Scientist: The target is NrdH-redoxin, a small bacterial redox protein. The site is a helix with its neighbouring loop and strands, and the binder is an antibody Fv.

Target sequence: MAVHATLFTTPTCGYCRQAEEYLKRLDIPVKKRDISRDPRALEECQRRSGGSAVPVIVLKGKTIVGFDKARIDRILGIG

Starting binder: VH: DVQLVESGGGLVQPGGSRKLSCAASGFTFSDHSMHWVRQAPEKGLEWVAYIAASGRNKYYADTVKGRFTISRDNPKNTLFLQMTSLRSEDTAMYYCARDQYTEDEEYYGMDVWGAGTTVTVSS VL: DIQLTQSPASLAVSLGQRVTISCRASESVSSDGDNYLQWYQQKPGQPPKLLIYAASNLASGVPARFSGSGSGTDFSLNIHPVEEDDIAMYFCQQEFSIPWTFGGGTKLEIK

This is the structural model for those sequences.
Amino acid sequence: MAVHATLFTTPTCGYCRQAEEYLKRLDIPVKKRDISRDPRALEECQRRSGGSAVPVIVLKGKTIVGFDKARIDRILGIG
Amino acid sequence: DVQLVESGGGLVQPGGSRKLSCAASGFTFSDHSMHWVRQAPEKGLEWVAYIAASGRNKYYADTVKGRFTISRDNPKNTLFLQMTSLRSEDTAMYYCARDQYTEDEEYYGMDVWGAGTTVTVSS
Amino acid sequence: DIQLTQSPASLAVSLGQRVTISCRASESVSSDGDNYLQWYQQKPGQPPKLLIYAASNLASGVPARFSGSGSGTDFSLNIHPVEEDDIAMYFCQQEFSIPWTFGGGTKLEIK
């Protein structure tokens, strides 16, 4: 089973670092997409979340706005 | 066939305005971000402007900010560049180019180019 | 802005020889193992054509005698063996950080 996460982030985002650390502790590969330098990442972040606040996490096809640990756990079937 | 066709070039006086069009065919235009790139006679390539697939986000080279506006009409498969306050330095061949990136295909680069349209700014 | 410096500005080689064109970026154009550096070929009187994307991937229809390599700030385009059809300008381009930028170009001639 290949479960991957996409994390929309900026360089100064503290909650993004926390989200990345949590997902890595669960052995989930994280692809980071920096919305401050990459217009394509910004466009996708806006389409999925309706805004440009980070973190935004895409996990198993679902969009999570903010570092919502409880929702991550529920999506992964561990909460 | 995937194709981009620019139009709207020509001779214009300094300080004047001109609107370029780029007609796209053979692909899902609304899936792709688009670029304008220009090339002065006997010179290299200069990126001018970028527009996201949705039209929401737009970016410009510093040399054209405040004078040029990129836009798109997705139902009509058309990209535009509105140029104002034209200067002699804007004289160039103008190309529209498709970005190959889609959310389903994650590679960057301008994989389709038109043949270009020439804008000449002279008094 | 990320400046791209190409070298040489021009060169002339015999058919069948190897050509290496260099592109140096003023800042890294790589992140997480991905390279955001492209190469384009522009033959006289034609629009540019994508040759290489992500530093080393050949675009559709590009012959295997073209190859790209590099990461970070240093990239190369290699042509071997050089054929007459390769007479063109070659440009590197980065899409790591807006604004997108091109190198100044390298003119390849056959002697």
């Amino acid at each position: 089973m290949a479960v991957h996460a996409t994390l929309f982030t900026t360089p100064t985002c503290g909650y993004c670092r926390q989200a990345e650390e949590y997902l890595k502790r669960l052995d989930i590969p994280v692809k980071k997409r920096d919305i401050s330098r990459d217009p394509r990442a910004l466009e996708e972040c806006q389409r999925r979340s309706g805004g440009s606040a980070v973190p935004v996490i895409v996990l198993k096809g679902k969009t999570i706005v903010g570092f919502d640990k409880a929702r991550i756990d529920r999506i992964l079937g561990i909460g | 066939d995937v194709q981009l066709v620019e139009s709207g070039g020509g001779l214009v006086q300094p300080g004047g305005s001109r609107k370029l069009s780029c007609a796209a065919s053979g692909f899902t235009f609304s899936d792709h971000s688009m670029h304008w790139v220009r090339q002065a006679p006997e010179k290299g390539l200069e990126w001018v402007a970028y527009i996201a697939a949705s039209g929401r986000n737009k970016y410009y080279a510093d040399t054209v900010k405040g004078r040029f506006t990129i836009s798109r009409d997705n139902p009509k498969n058309t990209l535009f560049l509105q140029m104002t306050s034209l200067r002699s330095e804007d004289t160039a061949m103008y190309y529209c180019a498709r970005d190959q990136y889609t959310e389903d295909e994650e590679y960057y680069g301008m994989d389709v180019w038109g043949a270009g349209t020439t804008v000449t700014v002279s008094s | 802005d990320i400046q791209l410096t190409q070298s040489p500005a021009s060169l002339a080689v015999s058919l069948g020889q190897r050509v290496t064109i260099s592109c140096r970026a003023s800042e890294s154009v790589s992140s997480d193992g991905d390279n955001y550096l492209q190469w384009y070929q522009q033959k006289p009187g034609q629009p540019p054509k994508l040759l290489i994307y992500a530093a080393s991937n050949l675009a559709s229809g590009v012959p295997a005698r073209f190859s790209g390599s590099g990461s970070g700030t240093d990239f190369s385009l290699n042509i071997h063996p050089v054929e007459e059809d390769d007479i063109a300008m070659y440009f590197c381009q980065q899409e790591f950080s807006i604004p997108w930028t091109f190198g100044g170009g390298t003119k390849l001639e056959i002697k």

Colleague: The binding effects and structures we discuss all come from computation, with nothing measured. Numbering runs sequentially along each chain. H: and L: mark the antibody's heavy and light chains, and target residues have no prefix. Each candidate is compared with the reference, the best design so far.

Scientist: H:Y59, in CDR-H2, rests against P39. What is the impact of H:Y59I?

Colleague: Predicted binding strength is essentially unaffected, so the reference stays. Isoleucine also rests on P39, and H:E106 gains a salt bridge to R33. This nonpolar contact apparently needs no aromatic ring.

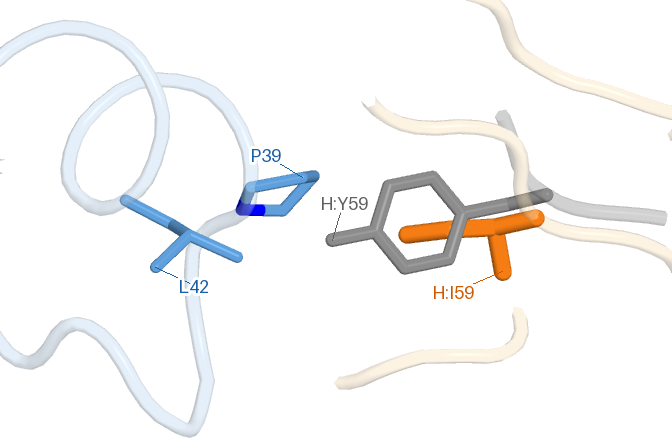
H:Y59I beside P39 and L42, with the old side chain gray, the new one orange and target residues blue. Throughout, dashed lines are the polar contacts of just the one model drawn; the text counts only contacts that most of the models share.

Scientist: H:Y50 lies against P39 and R40, while L:D34 forms a salt bridge with K31. Does the binder attach better after H:Y50E/L:D34P?

Colleague: No, it is predicted to attach less well. The glutamate pairs with R40, but the proline makes no lasting contact, and H:Y101 loses its hydrogen bond to R33. The new charge pair may not repay those losses, though either substitution could be responsible.

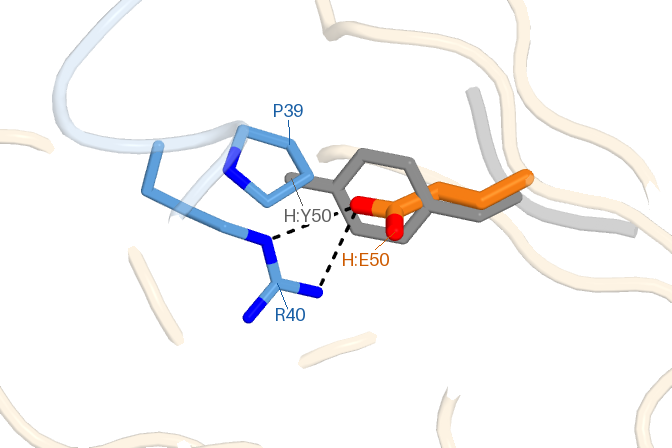
H:Y50E with P39 and R40.

Scientist: L:W100, in CDR-L3, sits against P39. Is L:W100Y the better binder?

Colleague: Yes, predicted better, and it becomes the reference. Tyrosine hydrogen-bonds to R40, probably because its hydroxyl offers arginine an acceptor that tryptophan lacks. H:N57 also gains contact with L42, and H:E106 pairs with R33.

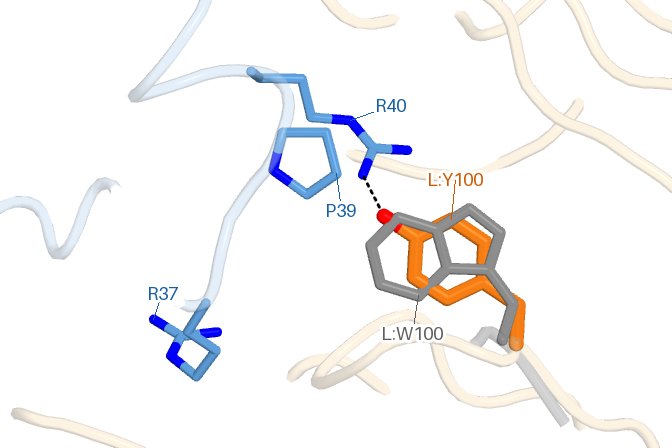
L:W100Y with R37, P39 and R40.

Scientist: H:A53 only grazes E43. L:F96 lies against R37 and hydrogen-bonds to it through the backbone. Is H:A53T/L:F96Y favourable or unfavourable?

Colleague: Favourable in the prediction, so both carry forward. Threonine hydrogen-bonds to E43, while tyrosine keeps the R37 contacts. H:R56 loses E43 and Q46, and H:N57 loses L42. The added bond is a plausible explanation, but neither substitution is tested alone.

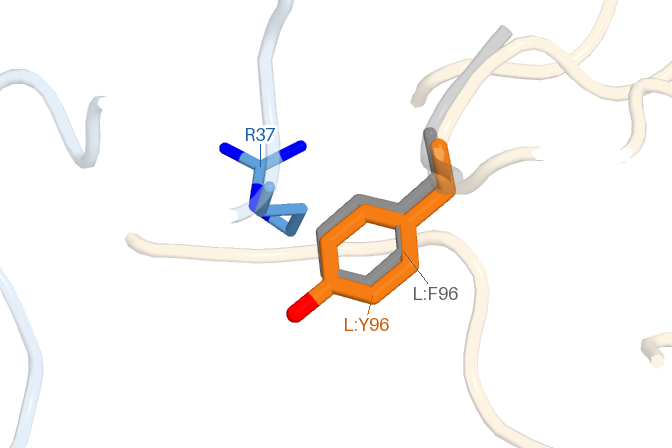
L:F96Y next to R37.

Scientist: H:A52 is packed against E43. Is H:A52S harmful or helpful to the complex?

Colleague: The model finds it helpful, and this is the new reference. Serine keeps the packing and adds a hydrogen bond to E43, while H:R56 and H:N57 recover their lost contacts. A small hydroxyl seems well suited to meeting the carboxylate without crowding it.

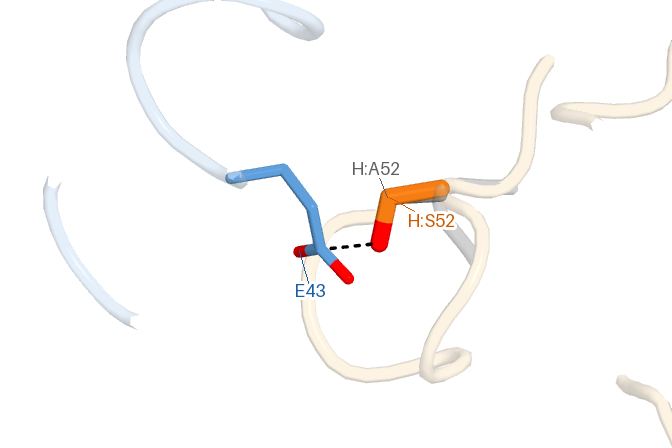
H:A52S next to E43.

Scientist: With H:S52 bonded to E43 and L:E95 in a salt bridge with R40, how does H:S52R/L:E95W affect binding?

Colleague: Predicted binding strength drops sharply. No reliable bound arrangement emerges, so the new contacts are unknown. Two bulky residues may crowd the interface, and tryptophan cannot replace the charge facing R40, but their effects can't be separated.

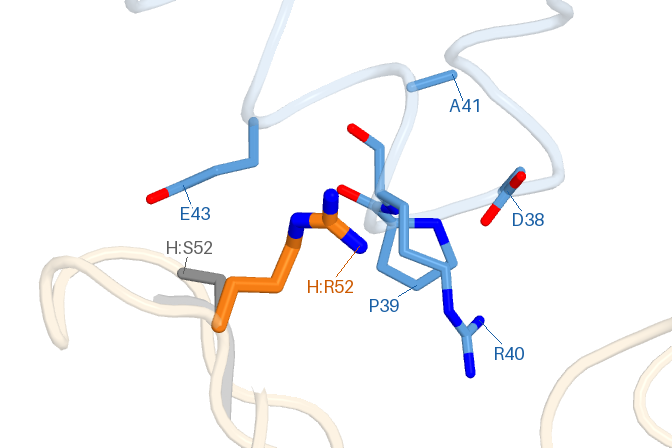
H:S52R laid onto the earlier design's pose, near P39, R40 and E43.

Scientist: H:R56 forms a salt bridge with E43 and leans on Q46. Does H:R56D attach better?

Colleague: No, less well by prediction. Aspartate holds no steady contact. H:T53 engages E43 further, but H:S52 and H:N57 lose their bonds to it, and H:N57 leaves L42. A short acid is probably a poor neighbour for this glutamate.

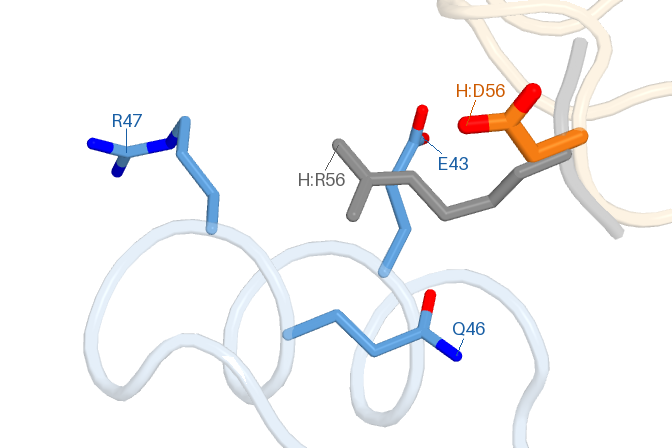
H:R56D with E43, Q46 and R47.

Scientist: H:S33, in CDR-H1, just brushes R40. Is H:S33R predicted to be the better binder?

Colleague: No, predicted far worse. Arginine pairs with E43, and H:Y50 and H:Y108 gain bonds to E43 and R33 respectively. Yet H:S52, H:T53 and the H:S54 backbone lose their hydrogen bonds to E43. The long side chain seems to disrupt a network worth more than its salt bridge.

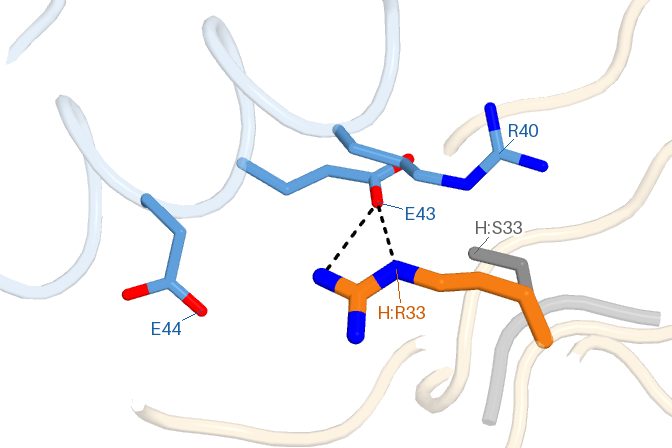
H:S33R with R40, E43 and E44.

Scientist: L:A59, in CDR-L2, makes no lasting contact with the target. Is L:A59E favourable?

Colleague: It looks neutral in the model, and isn't kept. Glutamate finds no partner either, presumably because it is too far away.

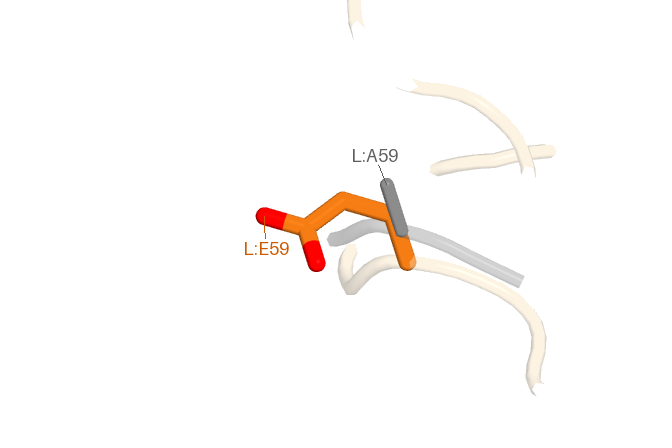
L:A59E, with no target residue close enough to draw.

Scientist: Back to H:R56, which contacts E43 and Q46. Is H:R56N harmful or helpful?

Colleague: It is predicted to be harmful. Asparagine keeps neither contact. Since it is uncharged, repulsion alone can't explain both replacements here; the likelier common cause is losing arginine's reach and positive charge.

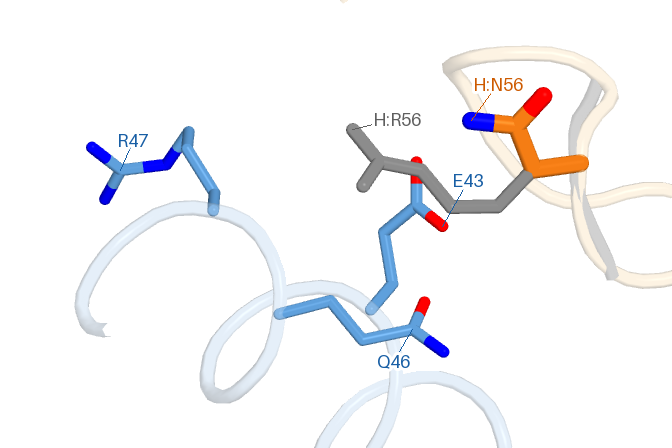
H:R56N with E43, Q46 and R47.

Scientist: In CDR-H3, H:E106 pairs with K31 but sits near the like-charged E44. H:Y108 hydrogen-bonds to D38 and lies against D38 and R40. What does H:E106W/H:Y108K do?

Colleague: Computed binding strength decreases. Tryptophan spreads across T6, K31 and R33, while lysine only skims R40 and doesn't pair with D38. H:R56 and H:Y101 add contacts, but these apparently don't offset the lost salt bridge and tyrosine interactions. Either substitution could carry the cost.

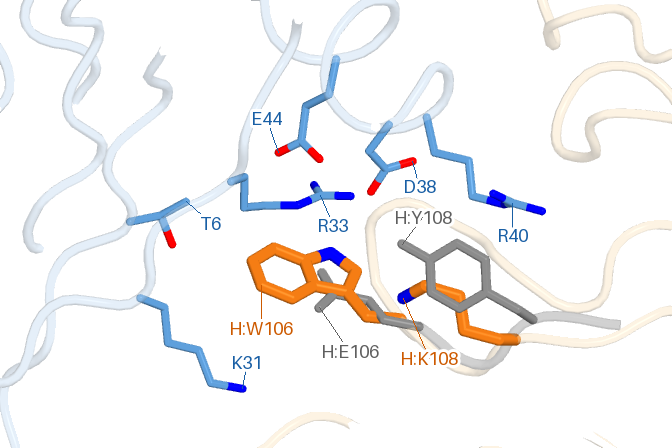
H:E106W/H:Y108K with T6, K31, R33, D38, R40 and E44.

Scientist: H:D104, in the same loop, has no steady partner on the target. Does H:D104E attach better?

Colleague: No, it is expected to attach about as before, so the reference stands. The slightly longer acid still makes no stable contact.

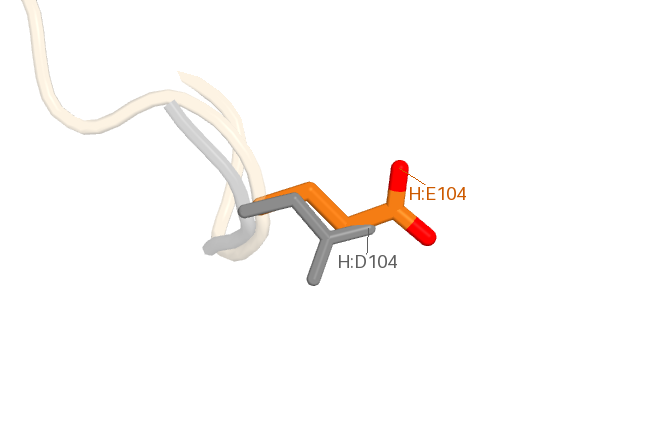
H:D104E, with no target residue within drawing range.

Scientist: Returning to H:S33 and its faint contact with R40, is H:S33A the better binder?

Colleague: No, predicted comparable, and it isn't adopted. Alanine has no lasting contact. Together with the arginine result, this suggests that small size matters here and the hydroxyl is dispensable.

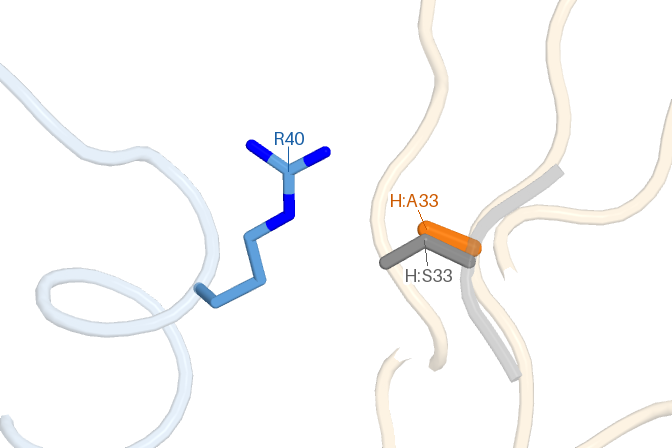
H:S33A near R40.

Scientist: H:Y50 and H:Y59 both rest on P39 in the reference. Is H:Y50E/H:Y59F favourable or unfavourable?

Colleague: Strongly unfavourable in the prediction. Both still touch P39, the glutamate pairs with R40, and H:H35, H:D99 and H:E103 add contacts, so the contacts don't explain the drop. H:Y50E is the suspect, since it appears in two poorer candidates and H:Y59 tolerates isoleucine. Burying another acid may be costly, but it is never tested alone.

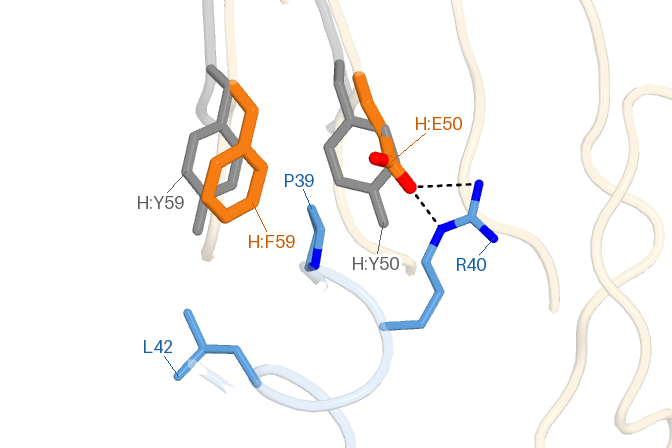
H:Y50E/H:Y59F with P39, R40 and L42.

Scientist: H:Y101 hydrogen-bonds to R33 and lies against R40. Is H:Y101M harmful or helpful?

Colleague: Very harmful, according to the model. Methionine holds neither contact, and H:E103 loses E44 and its salt bridge to R47. H:Y107, H:Y108 and L:D34 gain bonds to R40, R33 and K31 respectively, without making up the loss. The tyrosine probably both grips the arginines and positions CDR-H3.

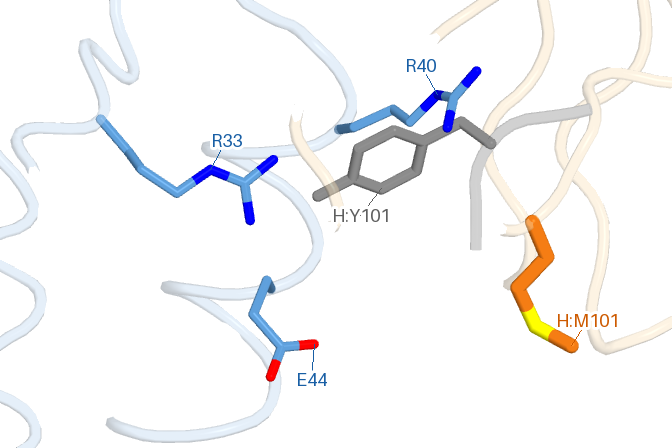
H:Y101M with R33, R40 and E44.

Scientist: L:Y96 lies along R37 and bonds to it through the backbone. What is the impact of L:Y96W?

Colleague: Predicted binding strength is about the same, leaving the reference in place. Tryptophan keeps both contacts, as phenylalanine and tyrosine do. A backbone bond needs no particular side chain, and any of these rings seems able to support the arginine.

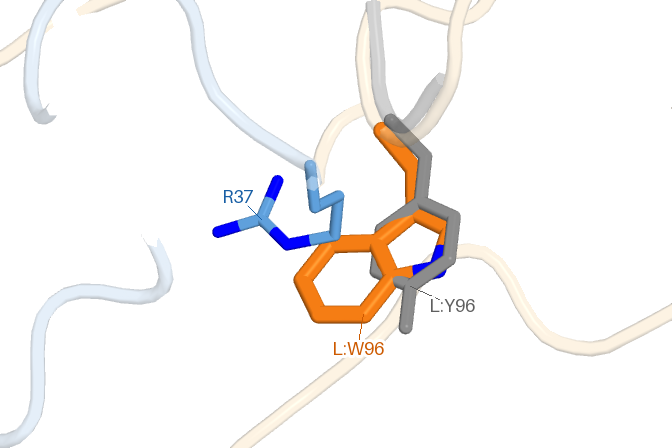
L:Y96W next to R37.

Scientist: L:Y100 hydrogen-bonds to R40. Does the binder attach better after L:Y100F?

Colleague: No, it is predicted to attach far less well. Phenylalanine sits against P39 and R40 without the hydrogen bond, though H:Y101 gains one to E44. Only the hydroxyl is removed, which supports the inference that it also explains tyrosine's advantage over tryptophan.

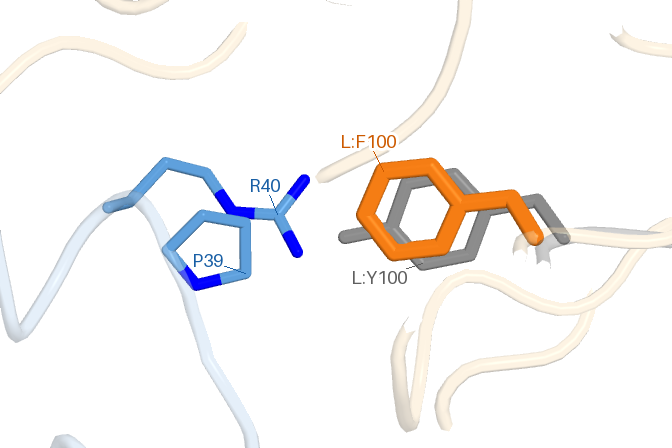
L:Y100F with P39 and R40.

Scientist: Which design comes out best overall?

Colleague: The one carrying H:A52S/H:A53T/L:F96Y/L:W100Y. It is predicted to bind far better than the starting design, with a confidently modelled interface.

Final binder: VH: DVQLVESGGGLVQPGGSRKLSCAASGFTFSDHSMHWVRQAPEKGLEWVAYISTSGRNKYYADTVKGRFTISRDNPKNTLFLQMTSLRSEDTAMYYCARDQYTEDEEYYGMDVWGAGTTVTVSS VL: DIQLTQSPASLAVSLGQRVTISCRASESVSSDGDNYLQWYQQKPGQPPKLLIYAASNLASGVPARFSGSGSGTDFSLNIHPVEEDDIAMYFCQQEYSIPYTFGGGTKLEIK

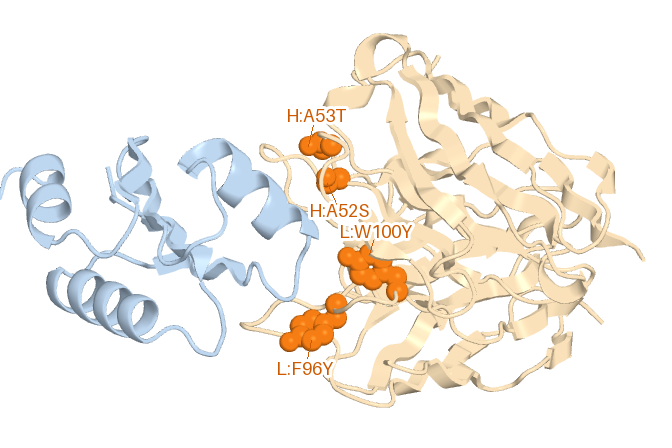
The final complex, with the target pale blue, the binder pale orange and side chains that differ from the start as orange spheres.

Scientist: So what does this target want from a binder?

Colleague: The predictions favour well-placed polar partners for R40 and E43. R40 takes salt bridges from H:D99 and L:E95, a hydrogen bond from the L:Y100 hydroxyl, and packing from H:Y101 and H:Y108, which also bond to R33 and D38. E43 suits the small hydroxyl residues H:S52, H:T53 and H:S54, backed by H:N57 and the long, positive H:R56.

Around that core, P39 is covered by H:Y50, H:Y59 and L:I98, and R37 accepts an aromatic ring at L:96. The acids H:E103 and H:E106 meet R47 and K31.

The predictions argue against bulk at H:33, short replacements for H:R56, and giving up tyrosine at H:101 or L:100. Less certainly, because they come paired with other substitutions, they disfavour an acid at H:50 and large residues at H:52 and L:95. An extra salt bridge is no guarantee of better predicted binding, especially when it displaces existing hydrogen bonds.